# Designing a Minibinder for a DUF1488 Domain-Containing Protein

The target is a DUF1488 domain-containing protein from Gammaproteobacteria.

Target sequence: MSQWSVDKIWWDRAREILKFRLIDEDGEKFLCGVTQIAINDYYGTDDTEEAAEENFDNNEDEIVAIANFLIQQDAADEDGLYLITSGILR

Starting minibinder: SPETERRLAALSAAFRGTDSPERRRELLVAAFDVSGADSPEIREAIARAETEEGVRAVFRMIAARRVKVPLTFLLMLRGLLRQLRALEEERRRQ

Folding the sequences together gives this model.
């Protein structure tokens, strides 16, 4: 493995965050997420869980690049989550 | 650095001020250079990104190689991606 990979995706429904875990080539894991509204607004779709999953699946390349930016900035929240929000994507 | 951020802000404003994909690619190359990133391969990929897939390849290269670029650059790149997708959709309606 010479690059980042997404090894699992799941919902935090209380916060409406589509969470995903990135794994680097050394096996280090990074807890990431994108809010439902952020990803759906970014790609111009209805604001549903299904649309968010589809947007993620179709645009993983862009989402992972943005998550990489947050990781390089050490921009995790207090829970250790690298979260992509509407404010970041605006 | 403050000067780098000011230069990136100016390039972003110029990007928003034009509809030319060619001009936007030039501005993206300039933003890449200002960011201090050192990847001739990615720089060339930006310069040659004439399609939506070309821009997506740039995103993949940045992530795969862990290239350090500012968020401003990524949002400009997104702008070009959306523009090229819209142009492609318009062509299919003819």
């Amino acid at each position: 493995m010479s690059q980042w990979s997404v090894d699992k995706i799941w919902w935090d429904r209380a916060r409406e965050i589509l969470k995903f875990r990135l794994i680097d080539e050394d096996g280090e894991k990074f807890l990431c997420g994108v809010t439902q509204i952020a990803i759906n607004d970014y790609y111009g779709t209805d604001d549903t869980e299904e649309a968010a999953e589809e947007n993620f699946d179709n645009n993983e390349d862009e989402i992972v690049a943005i998550a990489n930016f947050l990781i390089q900035q050490d921009a995790a929240d207090e829970d250790g989550l690298y979260l992509i929000t509407s404010g970041i994507l605006r | 650095s403050p000067e780098t951020e000011r230069r990136l802000a100016a390039l972003s404003a110029a990007f928003r001020g034009t509809d030319s994909p060619e001009r936007r690619r030039e501005l993206l190359v300039a933003a890449f250079d200002v960011s201090g990133a050192d990847s001739p391969e990615i720089r060339e990929a930006i310069a040659r990104a004439e399609t939506e897939e070309g821009v997506r390849a740039v995103f993949r290269m940045i992530a795969a190689r862990r290239v350090k670029v500012p968020l401003t650059f990524l949002l400009m790149l997104r702008g070009l991606l959306r523009q090229l997708r819209a142009l492609e959709e318009e062509r299919r309606r003819q």

Every structure and every binding outcome described here comes from computer prediction; none has been measured in a laboratory.

## Helix 4 and its aromatic side chain

The starting design is the first parent sequence, the one each new variant is compared with. The first mutation puts serine in place of Phe59, on the binder's helix 4. In the parent, this phenylalanine lies against the target's Asp61, Glu62 and Ala65.

Predicted affinity falls sharply, and the parent stays as it was. The model finds no placement of this variant that can be trusted, so there are no new contacts to read. A likely reason is size: serine is small and polar, and it cannot cover the surface that the phenylalanine ring covers.

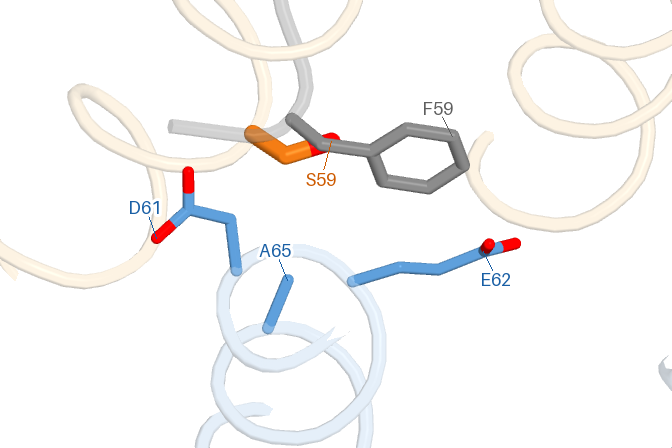
Serine in place of Phe59, with the old side chain in gray, the new one in orange, and the target's Asp61, Glu62 and Ala65 in blue. These views use one predicted model apiece and draw its polar contacts as dashes; the description keeps to bonds found in a majority of the models.

## The loop between helices 4 and 5

The next variant has alanine in place of Val67, in the loop that follows helix 4. The valine makes only slight contact with the target's Asn68 and Gln72.

Predicted binding is improved, and alanine is carried forward into a new parent sequence. The backbone of Ala67 now hydrogen-bonds to the target's Asn68, and elsewhere the binder's Arg78 comes to rest against Glu62. Perhaps the smaller side chain lets the loop's backbone come closer to the target.

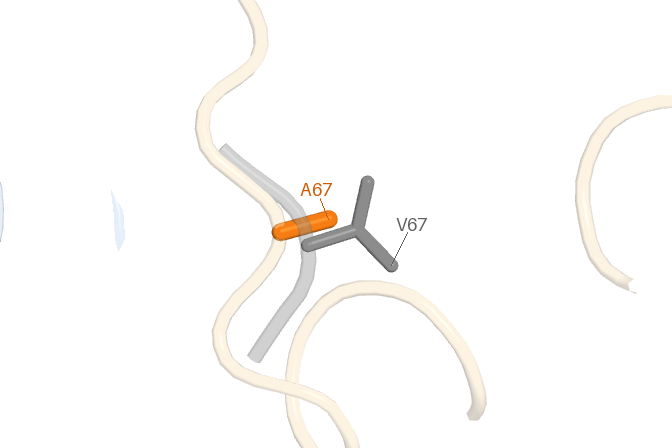
Alanine in place of Val67; no target residue is close enough to be drawn.

If small is good here, what would a larger greasy residue do? This variant places leucine in place of Ala67, the residue whose backbone has just gained a hydrogen bond to Asn68.

Predicted affinity drops by a large margin, and alanine stays. No reliable pose emerges, so the fate of that hydrogen bond is unknown. Leucine is bulkier than both alanine and the original valine, which fits the idea that this spot has little room for a side chain.

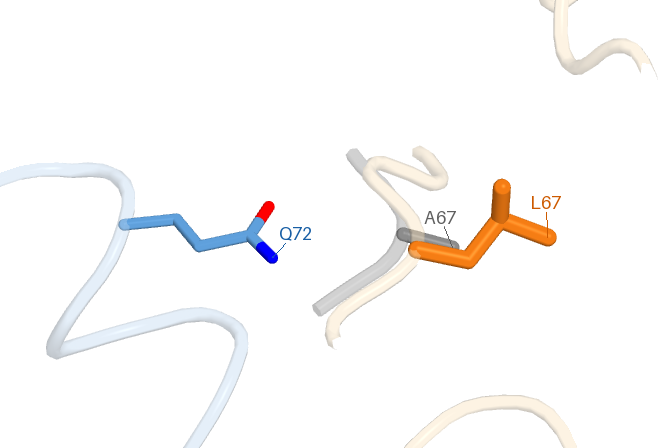
Leucine in place of Ala67, with the target's Gln72.

One residue earlier in the loop, glutamate is tried in place of Arg66. The arginine forms a salt bridge with the target's Asp24 and packs against Asp24 and Trp4, while its backbone hydrogen-bonds to Gln72.

Predicted binding is greatly reduced, and the mutation is dropped. The model offers no dependable pose. Charge is the probable cause: the mutation swaps a positive side chain for a negative one beside a negative aspartate, so attraction becomes repulsion.

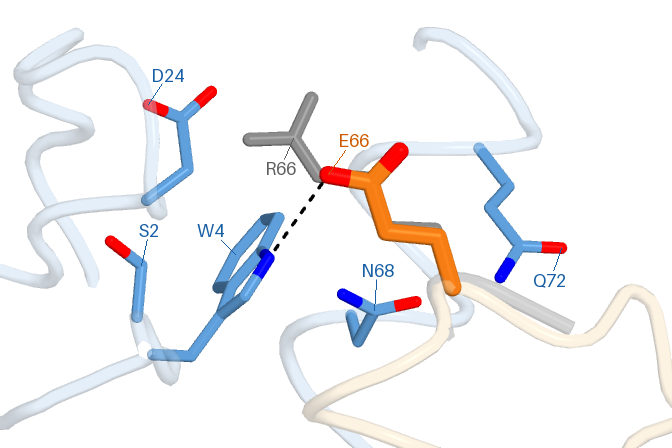
Glutamate in place of Arg66, with the target's Ser2, Trp4, Asp24, Asn68 and Gln72.

## Charged and small positions on helix 4

Back on helix 4, glutamine takes the place of Arg60. The arginine packs against the target's Asp61 and forms a salt bridge with it. Glutamine is also long and polar, but it carries no charge.

Predicted affinity falls steeply, so Arg60 is kept. Here the new pose can be read: Gln60 still packs on Asp61 and hydrogen-bonds to it, and the backbone of Ala67 gains a hydrogen bond to Gln72. What is missing is the salt bridge, which suggests that the positive charge matters more here than the contact alone.

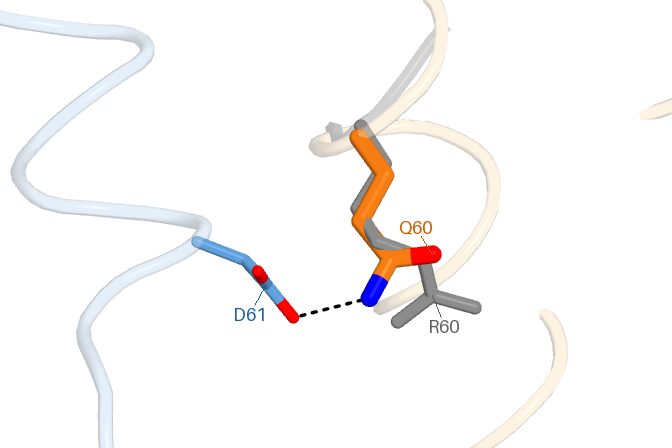
Glutamine in place of Arg60, with the target's Asp61.

The next variant carries two mutations: leucine in place of Ile62 on helix 4, and leucine in place of Arg78 on helix 5. Ile62 only grazes the target's Asn68. Arg78 does much more: its side chain hydrogen-bonds to both the backbone and the side chain of Tyr42, packs on Tyr42 and Glu62, and forms a salt bridge with Glu62.

The pair brings a large drop in predicted affinity, and neither mutation is kept. There is no trustworthy pose. Leucine cannot replace the hydrogen bonds or the charge of Arg78, which may explain the loss, but this variant alone cannot divide the blame between the two positions.

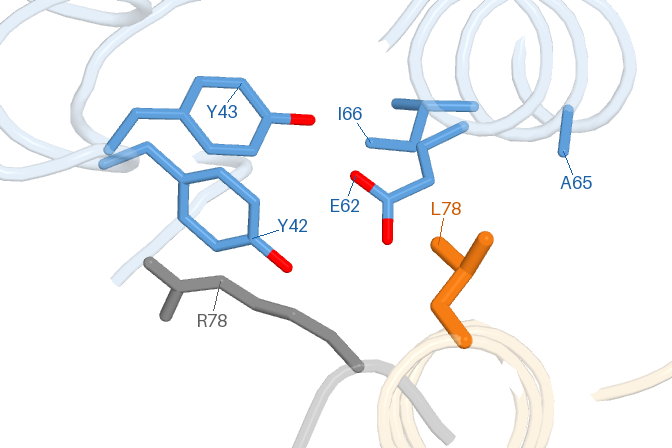
Leucine in place of Arg78, with the target's Tyr42, Tyr43, Glu62, Ala65 and Ile66.

Ala63, also on helix 4, makes light contact with the target's Val64 and Asn68. The variant puts glutamine there, a longer side chain that could in principle find a polar partner.

Predicted binding is much reduced, and alanine remains. With no confident placement, any new contacts stay unknown. The simplest inference is that a long side chain does not fit where the helix sits close to the target.

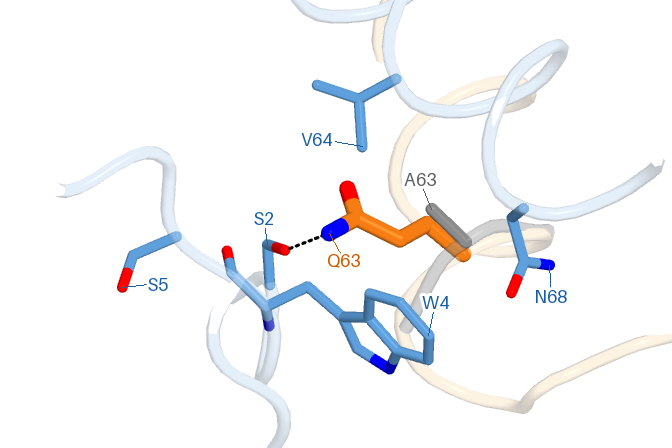
Glutamine in place of Ala63, with the target's Ser2, Trp4, Ser5, Val64 and Asn68.

Position 63 comes up again, this time with glutamate in place of Ala63 and, in the same variant, asparagine in place of Arg56. Ala63 still makes only its light contacts. Arg56 hydrogen-bonds to the target's Asn59, packs on Asp61 and forms a salt bridge with it.

Predicted affinity falls heavily, and the parent is unchanged. The pose is again too uncertain to interpret. Together the mutations remove a positive charge and add a negative one near an acidic stretch of the target, a plausible reason for the loss, though their separate shares are unknown.

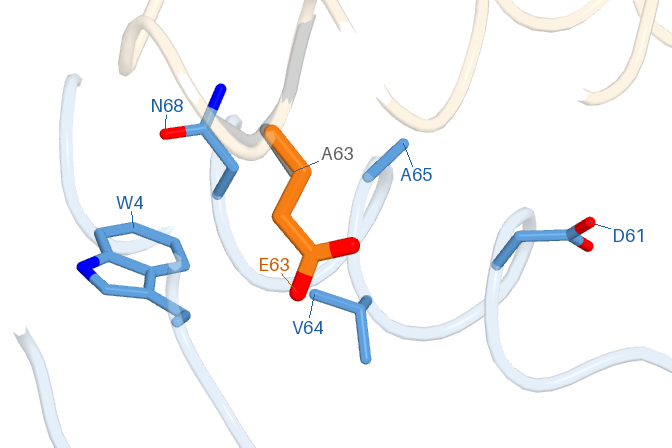
Glutamate in place of Ala63, laid onto the earlier design's pose, with the target's Trp4, Asp61, Val64, Ala65 and Asn68.

The next pair is gentler: serine in place of Thr51, in a loop, and serine in place of Ala64, on helix 4. Thr51 has no steady contact with the target, while Ala64 packs against Gln3.

Predicted binding is improved, and both serines join the parent sequence. Ser51 still touches nothing steadily, and Ser64 makes slight contact with the target's Ser2, Gln3 and Trp4. These contacts don't account for the gain, and the two mutations were not tested apart.

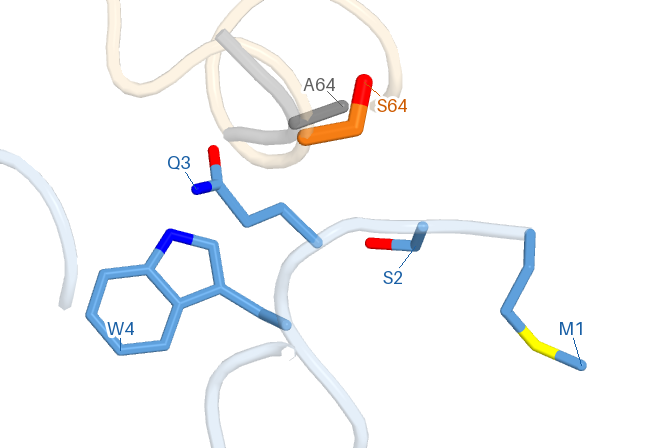
Serine in place of Ala64, with the target's Met1, Ser2, Gln3 and Trp4.

## Along helix 5

On helix 5, arginine is placed where Leu71 was. The leucine packs on two greasy target residues, Phe69 and Ile88.

Predicted affinity falls by a wide margin, and leucine stays. Arg71 does find partners, as its side chain hydrogen-bonds to the backbone of Ile88 and Arg90, and the side chain of Arg56 gains a hydrogen bond to the backbone of Asn58. But Arg56 no longer packs on Asp61, Ala67 loses its backbone hydrogen bond to Asn68, and Leu74 loses its packing on Ala65. It seems that new hydrogen bonds don't make up for a greasy contact replaced by a charged side chain.

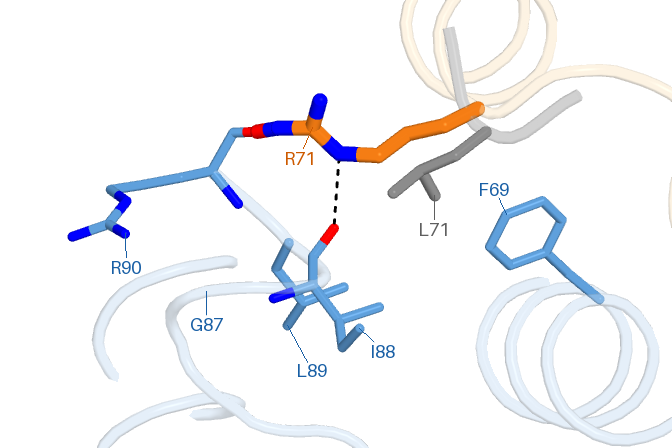
Arginine in place of Leu71, with the target's Phe69, Gly87, Ile88, Leu89 and Arg90.

Further along the helix, lysine replaces Arg82. The arginine has no steady contact with the target, and the swap keeps the positive charge.

Predicted affinity rises, and lysine is carried forward. Lys82 touches nothing steadily either. The changes lie elsewhere: Arg56 adds a salt bridge with Glu62, Arg78 packs on Tyr43, and Leu81 packs on Glu62, while Arg78 loses its hydrogen bond to the side chain of Tyr42. How position 82 would bring this about is not clear from the contacts.

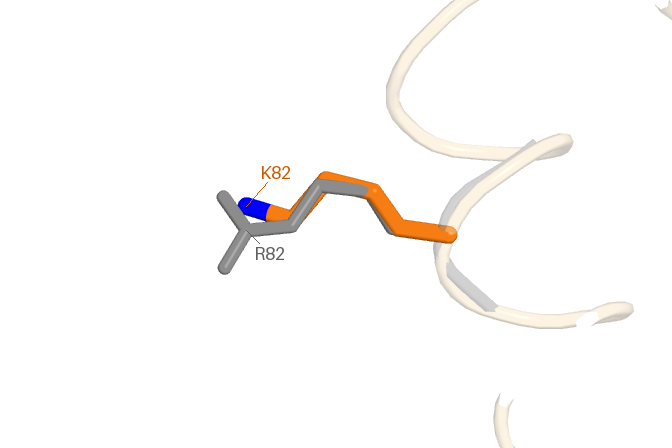
Lysine in place of Arg82; no target residue is close enough to be drawn.

Arg78 now gets a mutation of its own, to asparagine. In the parent its side chain hydrogen-bonds to the backbone of Tyr42, packs on Tyr42 and Tyr43, and forms a salt bridge with Glu62.

Predicted binding is strongly reduced, and the arginine is kept. The model gives no reliable pose, but this variant isolates the position. Asparagine is polar yet shorter and uncharged, so it cannot form the salt bridge, a likely part of the loss.

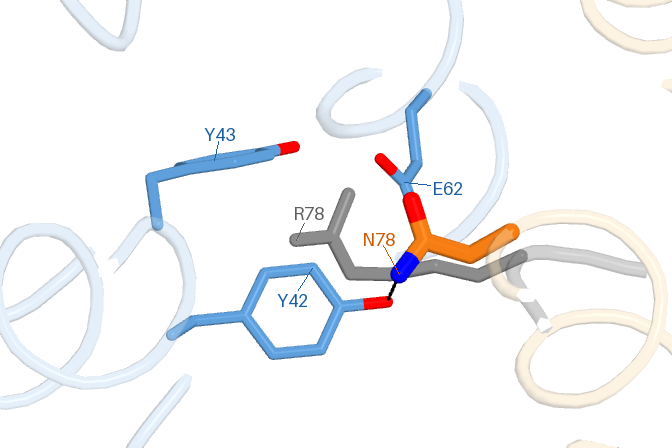
Asparagine in place of Arg78, with the target's Tyr42, Tyr43 and Glu62.

## Arg56 and the acidic patch

Position 56 on helix 4 is also tested alone, with tyrosine in place of Arg56. The arginine hydrogen-bonds to the target's Asn59, packs on Asp61, and forms salt bridges with both Asp61 and Glu62.

The predicted loss of affinity is large, and Arg56 stays. No pose is firm enough to show what Tyr56 does. Tyrosine can pack and hydrogen-bond, but it has no positive charge to offer two acidic residues, which is the probable weakness.

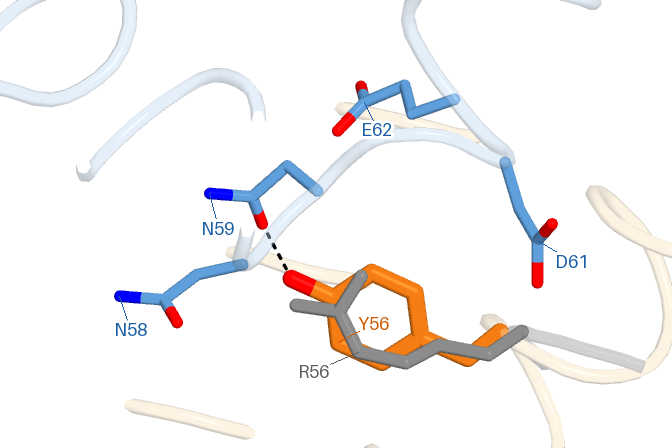
Tyrosine in place of Arg56, with the target's Asn58, Asn59, Asp61 and Glu62.

## Helix 5 near Tyr42

On helix 5, phenylalanine is tried in place of Leu75, which packs on the target's Tyr42.

Predicted binding is improved, and phenylalanine enters the parent sequence. Phe75 keeps the contact with Tyr42 and adds one with Leu89, although the backbone of Arg66 loses its hydrogen bond to Gln72. The larger aromatic side chain probably covers more of this greasy surface.

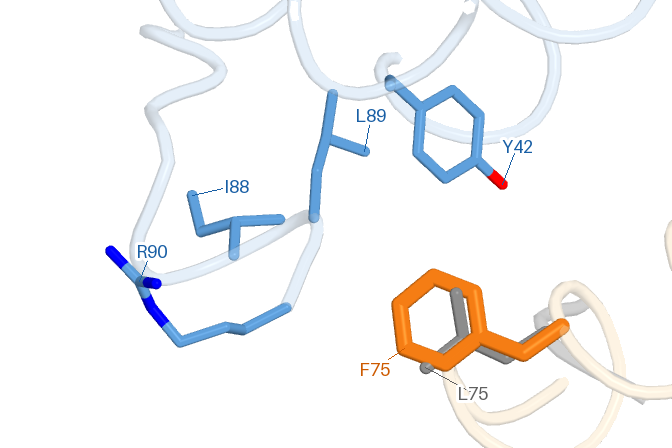
Phenylalanine in place of Leu75, with the target's Tyr42, Ile88, Leu89 and Arg90.

Another pair follows: tryptophan in place of Leu74, which packs on Ala65 and Ile66, and isoleucine in place of Arg78, with its contacts to Tyr42, Tyr43 and Glu62.

Predicted affinity drops sharply, and neither mutation is kept. There is no dependable pose. Isoleucine lacks the charge and hydrogen bonding of Arg78, which may be enough to explain the result, so tryptophan at position 74 cannot be judged from it.

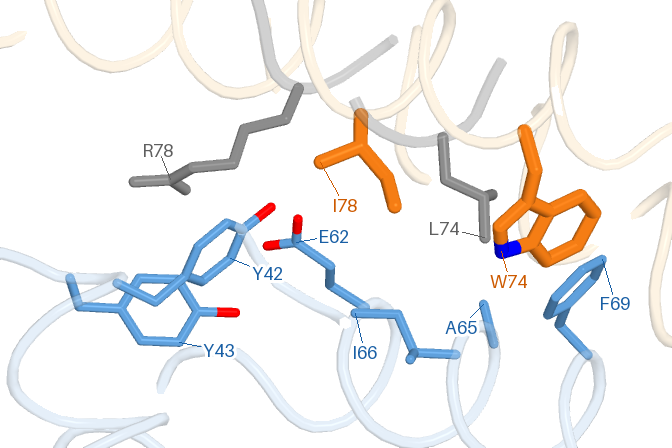
Tryptophan in place of Leu74 and isoleucine in place of Arg78, with the target's Tyr42, Tyr43, Glu62, Ala65, Ile66 and Phe69.

Would a still larger aromatic residue do more at position 75? This variant puts tryptophan in place of Phe75, which packs on Tyr42 and Leu89.

Predicted affinity falls, though less severely than in many other variants, and phenylalanine stays. The side chain of Trp75 hydrogen-bonds to the backbone of Ile88 and packs on Arg90, but the packing on Tyr42 and Leu89 is gone. Phe59 gains contact with Ala65 and Arg78 a hydrogen bond to Tyr42, while Arg56 loses its salt bridge with Glu62 and Arg78 its packing on Tyr43. Tryptophan may simply be too large to settle where phenylalanine does.

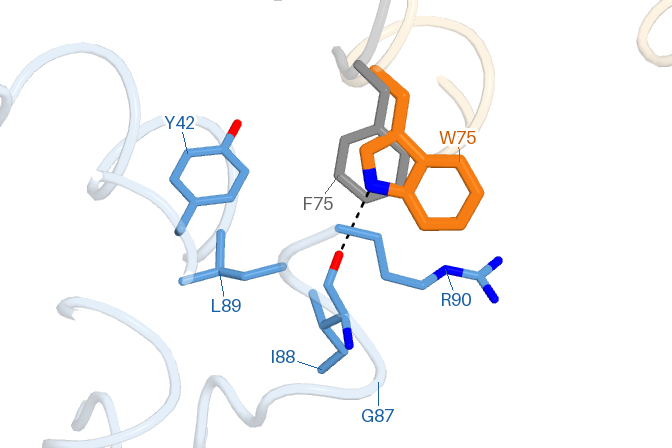
Tryptophan in place of Phe75, with the target's Tyr42, Gly87, Ile88, Leu89 and Arg90.

The last mutation puts phenylalanine in place of Leu81, near the end of the interface on helix 5, where leucine packs on Glu62.

Predicted binding is much reduced, and leucine remains. Phe81 only brushes Asn59. Arg56 trades its hydrogen bond to Asn59 for one to the backbone of Asn58 and loses its salt bridge with Glu62, while Phe59 gains contact with Ala65 and Ala63 with Trp4. The bulkier ring may disturb the charged contacts around Glu62.

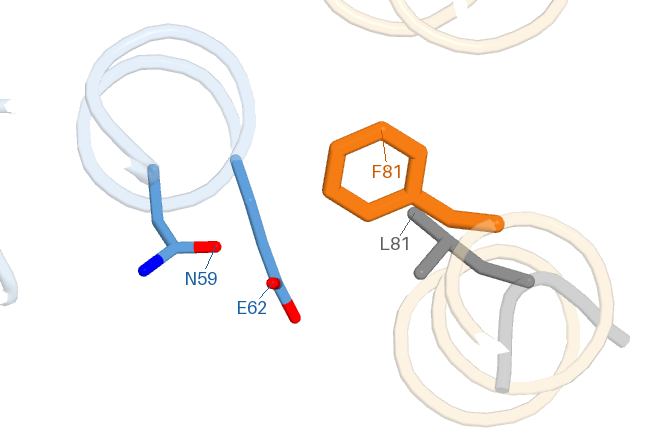
Phenylalanine in place of Leu81, with the target's Asn59 and Glu62.

## The final design

The best design overall is the parent sequence that has stood since phenylalanine replaced Leu75. It carries five mutations: Ser51, Ser64, Ala67, Phe75 and Lys82. Its predicted affinity is far better than that of the starting design, and its modelled interface is confident.

Final design: SPETERRLAALSAAFRGTDSPERRRELLVAAFDVSGADSPEIREAIARAESEEGVRAVFRMIASRRAKVPLTFLFMLRGLLKQLRALEEERRRQ

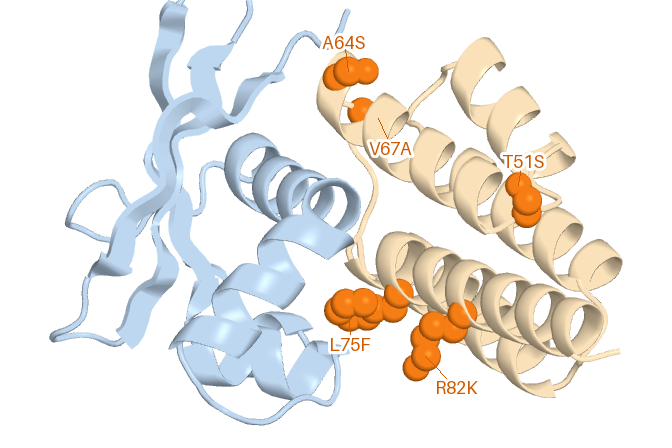
The whole final complex, with the target in pale blue, the binder in pale orange, and the side chains that differ from the start as orange spheres.

## What this target wants from a binder

The predictions favor positive charge facing the target's acidic residues. Arg56 and Arg60 serve Asp61, with Arg56 also reaching Glu62; Arg66 pairs with Asp24; and Arg78 joins Glu62 to Tyr42. Uncharged replacements at 56, 60 and 78 do badly when tested alone, even when glutamine at 60 keeps a hydrogen bond, and so does a negative charge at 66.

Between these charges, the predictions favor greasy side chains of the right size. Phe59 should stay large, and Leu71 should stay greasy against Phe69 and Ile88. Position 75 suits phenylalanine better than leucine or tryptophan, while position 81 prefers leucine to phenylalanine. Leu74 packs on Ala65 and Ile66, but its replacement was tried only alongside a change at 78, so its own needs remain open.

Small residues belong at 63 and 67. Glutamine at 63 and leucine at 67 are both costly, and alanine at 67 also improves on valine. The gains that came with Lys82 and with the serines at 51 and 64 are worth keeping, but the contacts give no clear rule to draw from them.

What to avoid, then, is losing or reversing the arginine charges, putting a charge on the greasy face of helix 5, and adding bulk where the binder sits close to the target.